The target was a DUF4136 domain-containing protein from a Verrucomicrobiales bacterium.

Target sequence: MKTLLCALLLTATLGCQSGSARVEQLFGGPQTMAALRAPDSTLAWRTSAKFAVKEGTETKGKLADYVILNGPVPVKESISTAIAGLLKKDIYEWNMAKGCEPIPGVAIEYTKGGDKLLIFFCFECDILLTYLNSKRVGGEDFDRIHRALAIEVKKIFTNDPAIQKL

Starting antibody Fv, numbered sequentially along each chain: VH: EVQLVESGGGLVQPGRSLKLSCLASGSTLSIYGMKWIRQAPGKGLEWVASISRTGNFIYYADTVKGRFTISRDNARNTLYLQMTSLRSEDTALYYCAASKSHKKYVKGDFWGPGTVVTVSS VL: EIVLTQSPTTMAASPGEKVTLNCLASSSIKYITWYQQKSGASPKLWIYGTSNLASGVPNRFSGSGSGTSYSLAISSMEAEDVATYYCLHYSVFTPATFGAGTKLELK

In silico complex, binder last:
């Protein structure tokens, strides 16, 4: 509580806890941001939570804390880049109070080297959750990019009626 | 509309354990985020612990961390608070509360009448 | 960690008076939640998302604020409004925090 480093933002923007630094922390740090910016590959899944799956529906294993309904689907580079472009900007309403627990329907994994950045999206809550190598490292709202993100996700799951209604 | 009834409170000596239960009826507990809130006599509300619908998000107040464990059994429609190493400052009326999520907000919640825990040496 | 400071601690109002209760957050937040608790009863959700009235809350109540400063207002005090009011910051990502409460009494 003694030393605040953002008091003089004018000329010493490097290393300051700006909006860019908070975005990096959301995704697990600067190394993980490299996976978002320039991945070796990108995969997507349809997901849910165990309690929300209809009785009798078979799941296809787990992806971190959630169950797989379908996938993986390779994500075209153009779509992967568009999604990353939306996520890397400071579009987040930090400290937002949301009472909705996300039950994500979509997961996207950016891989670079040995790092796997897995991002879950809940379009009902407009909440994303970030996992680095299967450990949760962050979560925030994506209200401001809901529509733009839905447009790109629709391109991944073209035959999914629930996704197409987003 | 969910109804909640807490049980398991009582008079205990410091250092002992209690397990509180919160039984839900009228709706399945699985669609609610759940909380324990306590209120010492003549004092304000203190949030104690919360557990999300999936159990993937669990938080504790610093005053109880390491001593209390929140858990849920959706099949039995019951929320639990396992309390250990009880202290006199844990004396309070303990409420359970259920919150129904939608989009950005908790639009409504449901509270039980509470169960009294008295920790007295 | 977010600390909520409510003021005043106690307030008395005559019927018909305008009442304003304040909640100050230790750092900027987006939304606040308000609870009403009558003596001997469980708390009730009163205002959510800063300004939205919960079901059954009279229209004389309103909520407002942004950043660090939030308020609950009663346009015209009624005897049934006697209660303690708590503000709450809750997020799925962090522990919740209650303010200490404001006791509203009838003058």
């Amino acid at each position: 509580m003694k030393t605040l480093l953002c008091a003089l933002l004018l000329t010493a923007t490097l290393g300051c806890q700006s909006g860019s630094a908070r975005v990096e922390q959301l995704f697990g740090g600067p190394q993980t941001m490299a996976a978002l910016r320039a991945p070796d590959s990108t995969l997507a899944w349809r997901t849910s939570a165990k309690f929300a799956v209809k009785e009798g529906t078979e799941t296809k294993g787990k992806l971190a804390d959630y169950v797989i309904l379908n996938g993986p689907v390779p994500v075209k580079e153009s779509i992967s880049t568009a999604i990353a472009g939306l996520l890397k900007k400071d579009i987040y309403e930090w400290n937002m109070a949301k009472g909705c627990e996300p039950i994500p329907g979509v997961a996207i994994e950016y891989t670079k080297g040995g790092d796997k950045l897995l991002i879950f999206f809940c379009f009902e809550c407009d909440i994303l959750l970030t996992y680095l190598n299967s450990k949760r490292v962050g979560g925030e709202d994506f209200d401001r990019i809901h529509r733009a993100l839905a447009i790109e996700v629709k391109k991944i799951f073209t035959n999914d009626p629930a996704i197409q209604k987003l | 509309e969910v109804q909640l009834v807490e049980s398991g409170g009582g008079l205990v000596q410091p250092g002992r354990s209690l397990k509180l239960s919160c039984l839900a009826s009228g709706s399945t507990l699985s669609i609610y985020g759940m909380k324990w809130i306590r209120q010492a006599p003549g004092k304000g509300l203190e949030w104690v612990a919360s557990i999300s619908r999936t159990g993937n998000f669990i938080y504790y107040a610093d005053t109880v961390k390491g001593r209390f464990t929140i858990s849920r059994d959706n099949a039995r429609n019951t929320l639990y608070l396992q309390m250990t190493s009880l202290r006199s400052e844990d004396t309070a009326l303990y409420y359970c509360a259920a919150s129904k999520s939608h989009k950005k907000y908790v639009k409504g919640d449901f509270w039980g009448p509470g169960t009294v825990v008295t920790v007295s040496s | 960690e977010i600390v909520l400071t409510q003021s005043p601690t106690t307030m008395a109002a005559s019927p018909g008076e305008k009442v304003t209760l304040n909640c100050l957050a230790s750092s900027s937040i987006k939304y606040i939640t308000w609870y009403q608790q009558k003596s001997g009863a469980s708390p009730k959700l009163w205002i959510y998302g800063t300004s939205n009235l919960a079901s059954g809350v009279p229209n004389r109540f309103s909520g407002s604020g942004s950043g660090t400063s939030y308020s609950l207002a009663i346009s015209s005090m009624e005897a049934e409004d006697v209660a303690t009011y708590y503000c709450l910051h809750y997020s799925v990502f962090t522990p919740a925090t209650f303010g200490a409460g404001t006791k509203l009494e009838l003058k």

All structures and outcomes here are model predictions rather than experimental results.

## Design 1: CDR-H2 and CDR-L1

VH N56T + F57H with VL S27Q + K30L was expected to hurt badly relative to the start. Originally, VH Asn56 touched target Asp65, VH Phe57 lay against target Glu101, Pro102, Leu129 and Arg136, and VL Lys30 formed a salt bridge with target Glu93. VL Ser27 had no lasting contact. The variant could not be placed reliably. Losing the phenyl ring or the charge pair may have mattered, but neither was isolated. The start remained the working design.

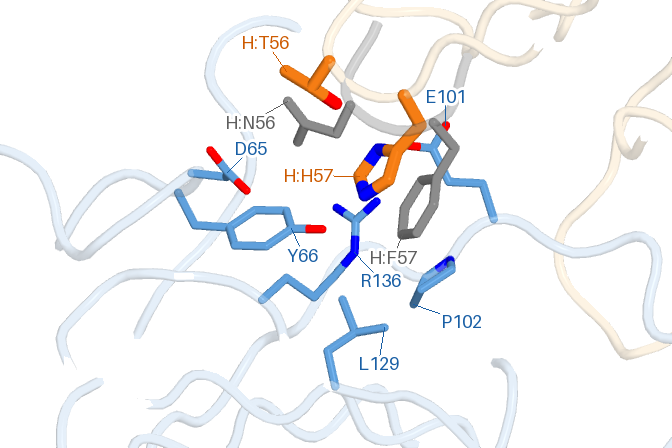
VH F57H + N56T is overlaid on the earlier pose near target Asp65, Pro102 and Arg136, with old side chains gray, new ones orange and target residues blue. Each close-up shows one of several predicted models, with close polar atoms joined by dashes; the discussion ignores those that don't recur across predictions.

## Design 2: VH position 56

VH N56L was expected to help, and it entered the working design. Leucine kept asparagine's contact with target Asp65 and its backbone hydrogen bond to target Arg136, while also reaching target Tyr66. A nonpolar side chain of similar size probably suited that aromatic neighbour better than an amide. Elsewhere, VL His89 gained contact with target Ala97.

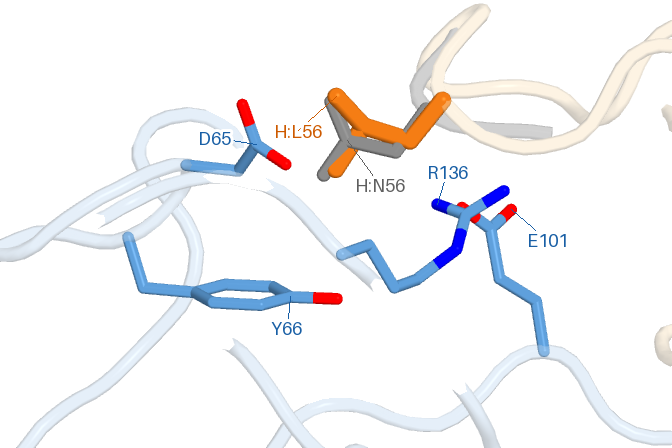
VH N56L is shown beside target Asp65, Tyr66 and Arg136.

## Design 3: CDR-H2, CDR-H3 and CDR-L3

Combining VH S52D + R53Y + V106I with VL V92K was expected to hurt severely, and the set was dropped. VH Ser52 had hydrogen-bonded to target Glu101, and VH Arg53 had formed a salt bridge with it. VH Val106 only grazed target Gly99, while VL Val92 met target Lys98 and Pro102. No dependable pose emerged. An acid beside target Glu101 or a lysine near target Lys98 could have caused repulsion, though the blame could not be divided.

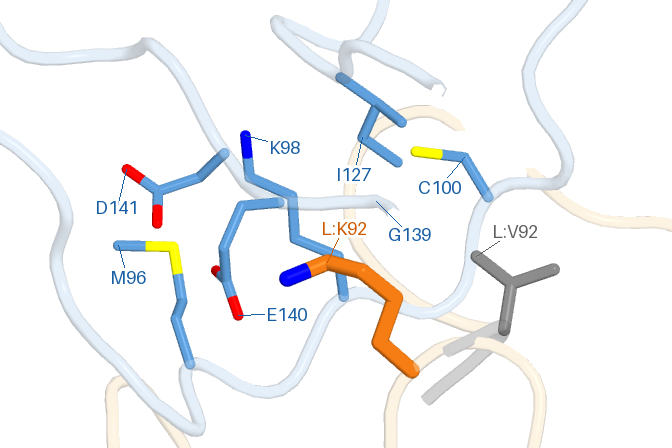
VL V92K is overlaid on the earlier pose near target Lys98, Cys100 and Ile127.

## Design 4: VH position 56

VH L56M was expected to hurt greatly, so leucine stayed. Leucine had rested against target Asp65 and Tyr66, whereas the methionine variant had no convincing placement. Both residues are hydrophobic, which suggested that leucine's shorter, branched shape mattered.

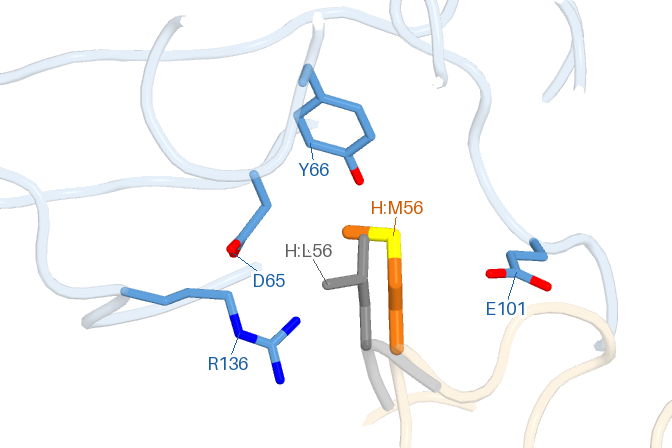
VH L56M appears with target Asp65, Tyr66 and Arg136.

## Design 5: VH position 56

Next came VH L56Y, which was expected to hurt substantially and was discarded. The modelled complex was too uncertain to show new contacts. The large, rigid ring may have fitted poorly where leucine had met target Asp65 and Tyr66.

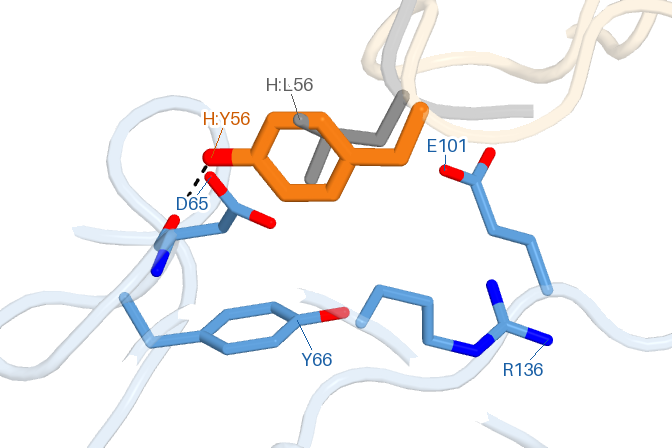
Target Asp65, Tyr66 and Arg136 are drawn around VH L56Y.

## Design 6: VH position 57

VH F57Y was expected to hurt sharply, and phenylalanine was retained. Its ring had touched target Glu101, Pro102, Leu129 and Arg136. Tyrosine added only a hydroxyl, yet left no trustworthy pose. This partly nonpolar patch perhaps offered neither room nor a hydrogen-bond partner for that group.

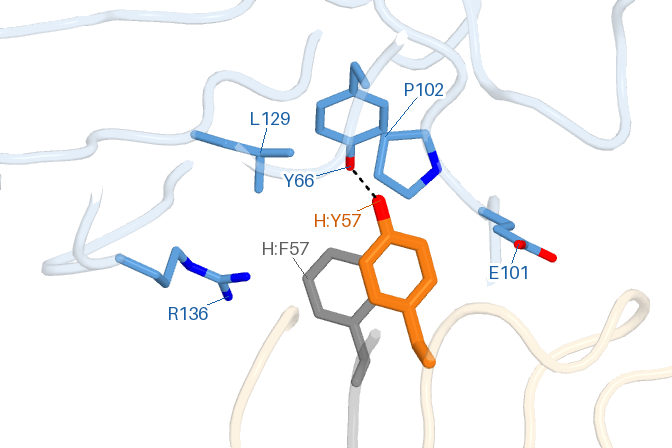
VH F57Y is shown with target Glu101, Pro102, Leu129 and Arg136.

## Design 7: CDR-H2, CDR-L1 and CDR-L3

Together, VH T54L and VL Y31R + Y90R + F93Y were expected to hurt heavily, and none was kept. VH Thr54 had donated a hydrogen bond to target Glu101, something a leucine side chain cannot do. VL Tyr31 had brushed target Ala97, VL Tyr90 had covered target Gly99, and VL Phe93 had lain against target Ile127, Gly139 and Glu140. With the new pose unresolved, the lost bond, added charges and extra hydroxyl were all possible causes.

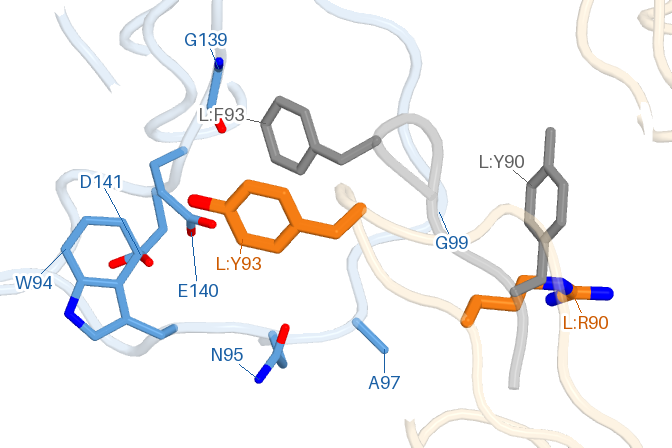
VL F93Y + Y90R is overlaid on the earlier pose near target Gly99, Gly139 and Glu140.

## Design 8: VH position 52

The single change VH S52N was expected to hurt a great deal, so serine stayed. Like serine, asparagine touched and hydrogen-bonded to target Glu101. However, VH Arg53 lost its backbone hydrogen bond to that glutamate, and VH Thr54 lost both its hydrogen bond and its packing there. The larger side chain seemed to disturb the loop's shared grip. A new backbone bond between VH Lys103 and target Cys100 evidently did not compensate.

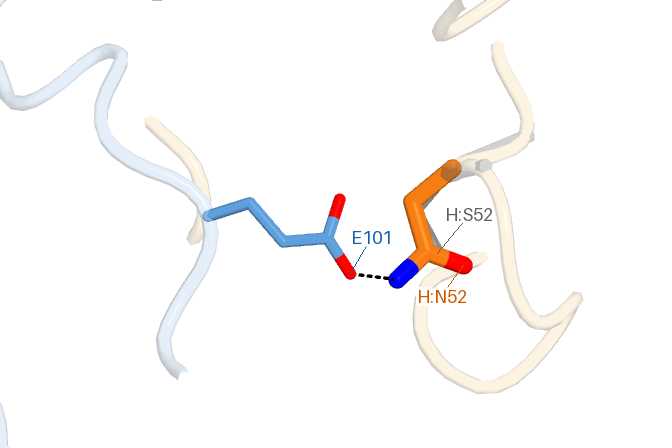
VH S52N is shown beside target Glu101.

## Design 9: VH position 57

VH L56 was left in place for VH F57L, a change that was expected to hurt badly and was not retained. The variant could not be positioned with confidence. Leucine preserved hydrophobic character but probably could not replace the broad, flat ring against target Pro102, Leu129 and Arg136.

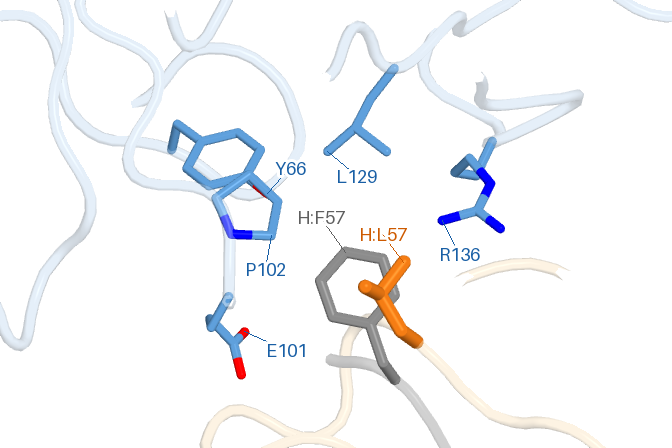
VH F57L appears among target Glu101, Pro102, Leu129 and Arg136.

## Design 10: CDR-H2, CDR-H3 and CDR-L3

VH L56G + F57W + V106S with VL S91T was expected to hurt severely, leaving the working design unchanged. Glycine removed the side chain that had met target Asp65 and Tyr66, and tryptophan enlarged the ring beside target Pro102. Either could have spoiled the fit, but no reliable pose was available. Effects from VH Val106, previously skimming target Gly99, or VL Ser91, previously touching target Ala97, could not be excluded.

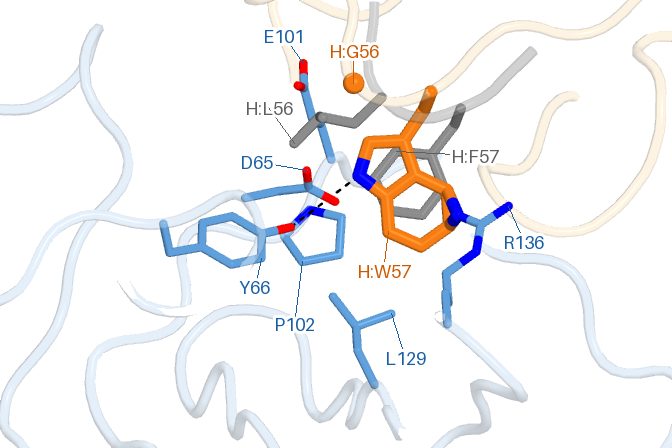
VH F57W + L56G is shown with target Asp65, Tyr66, Pro102 and Leu129.

## Design 11: VH position 54

VH T54S was expected to help and was carried forward. Serine preserved the contact with target Phe51 and the hydrogen bond to target Glu101, and it traded packing against that glutamate for a backbone hydrogen bond. Removing threonine's methyl may have let the loop settle around the carboxylate.

VL Lys30 and Tyr31 gained packing against target Glu93 and Met96, respectively, and VL His89 exchanged contact with target Ala97 for a hydrogen bond to the target Asn95 backbone. VH Arg53 lost its salt bridge to target Glu101, suggesting that this pairing was dispensable.

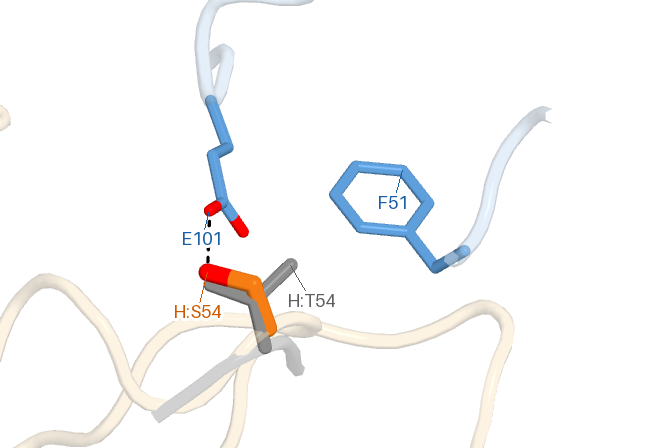
VH T54S is drawn with target Phe51 and Glu101.

## Design 12: VL position 92

VL V92I was expected to make little difference, and the working design kept valine. Isoleucine maintained the backbone hydrogen bond with target Lys98 and added contact with target Glu101, while VH Lys104 lost its packing against target Asp126. The extra carbon appeared to be tolerated without net benefit.

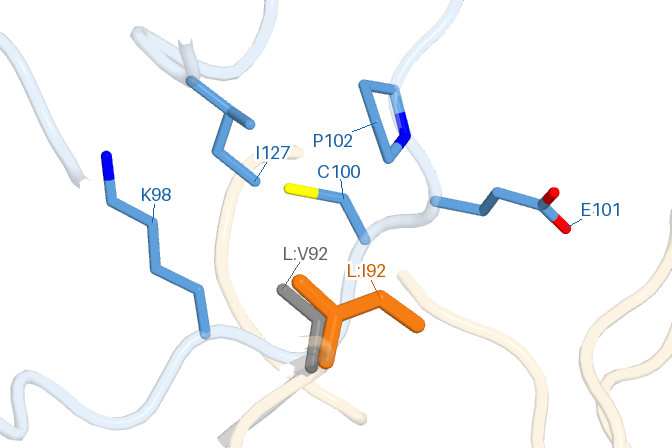
VL V92I appears near target Lys98, Glu101 and Pro102.

## Design 13: VH position 56

VH L56F was expected to hurt greatly and was set aside. Phenylalanine reproduced leucine's contacts with target Asp65, Tyr66 and Arg136. VH Arg53 regained its salt bridge to target Glu101, and VH Lys104 stopped packing against target Asp126. These contacts did not explain so large a decline.

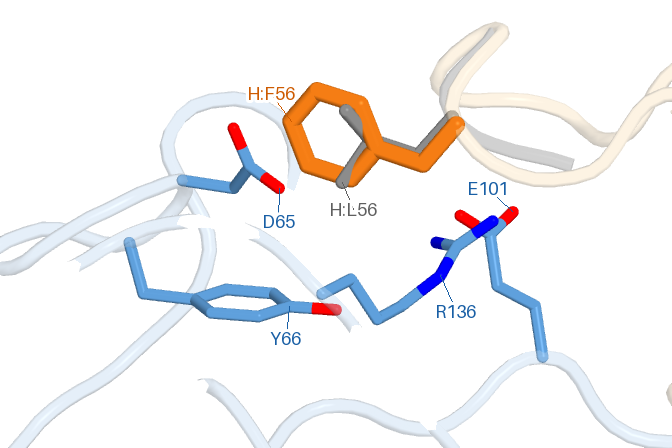
VH L56F is shown beside target Asp65, Tyr66 and Arg136.

## Design 14: CDR-H3 and CDR-L3

As a set, VH H102N + G108I with VL V92I + A96G was expected to help, and it became the working design. VH His102 had made no consistent contact, whereas asparagine there formed main-chain hydrogen bonds with target Gly99 and Cys100. VL Ile92 touched target Glu101 but lacked valine's backbone bond with target Lys98. VH position 108 and VL position 96 had no stable contacts before or after.

VH Val106 now met target Ala97 and Lys98. VH Lys104 escaped the like charge of target Lys98, although it gave up its bond to target Gly99 and its packing against target Asp126. A repositioned CDR-H3 may have produced the gain, but no individual change could be credited.

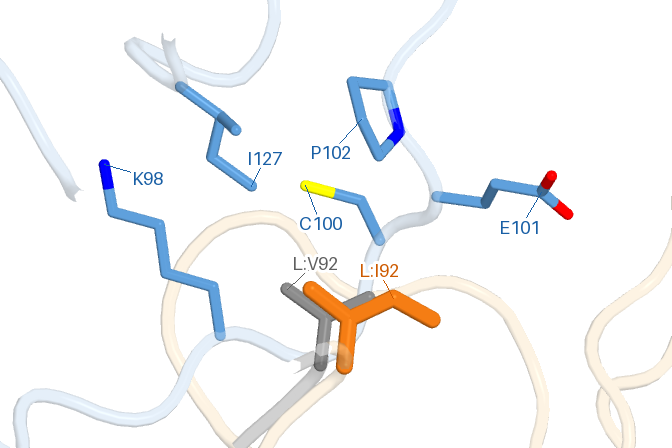
Target Lys98, Cys100 and Glu101 are drawn around VL V92I.

## Design 15: The VH loops

VH G33S + G55E + K100D + K107A was expected to help, and the whole set was kept. Of the old residues, only VH Lys100 had even grazed the target, at Gly99, and none of the replacements made a persistent contact. Backbone pairing shifted instead: VH Ser101, Lys103 and Lys104 bonded with target Glu101, Cys100 and Gly99, respectively. VH Asn102 lost its backbone bonds, and VH Ser52 lost its packing against target Glu101. Replacing glycines and reducing positive charge may have favored this loop arrangement indirectly, though the contributions were not separated.

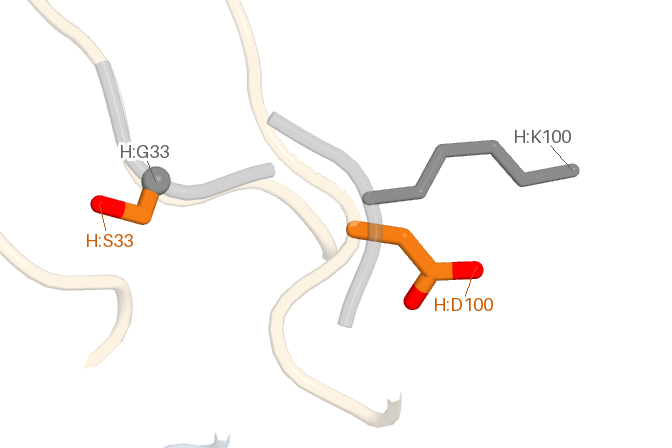
VH K100D + G33S is shown with no target residue near enough to draw.

## The resulting antibody

Design 15 was the best overall and was predicted to be far better than the start. It carried VH G33S + T54S + G55E + N56L + K100D + H102N + K107A + G108I and VL V92I + A96G.

Final sequence: VH: EVQLVESGGGLVQPGRSLKLSCLASGSTLSIYSMKWIRQAPGKGLEWVASISRSELFIYYADTVKGRFTISRDNARNTLYLQMTSLRSEDTALYYCAASDSNKKYVAIDFWGPGTVVTVSS VL: EIVLTQSPTTMAASPGEKVTLNCLASSSIKYITWYQQKSGASPKLWIYGTSNLASGVPNRFSGSGSGTSYSLAISSMEAEDVATYYCLHYSIFTPGTFGAGTKLELK

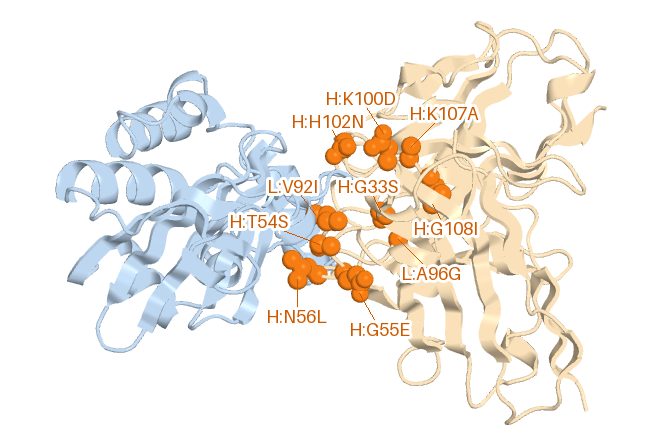
The final complex shows the target in pale blue and the binder in pale orange, with side chains that differ from the start as orange spheres.

## What the predictions favored

The predictions favored a close CDR-H2 grip on target Glu101, with small hydroxyl side chains at VH 52 and 54 and a backbone bond from VH Arg53. Next to these, they favored leucine at VH 56 against target Asp65 and Tyr66, and phenylalanine at VH 57 against target Pro102, Leu129 and Arg136.

In the best model, CDR-H3 paired with the target backbone from Gly99 to Glu101, and VL Ile92 bonded with the backbone of target Lys98. VL Phe93 covered a patch including target Ile127 and Leu129, while VH Lys104 and VL Lys30 formed salt bridges with target Asp126 and Glu93, respectively. The need for that ring and those lysines was never tested in isolation.

The clearest things to avoid were asparagine at VH 52, methionine or the aromatics phenylalanine and tyrosine at VH 56, and tyrosine or leucine at VH 57. VL 92 accepted valine or isoleucine, and the combinations expected to help mostly changed residues with little direct contact while leaving the CDR-H2 contact residues in place.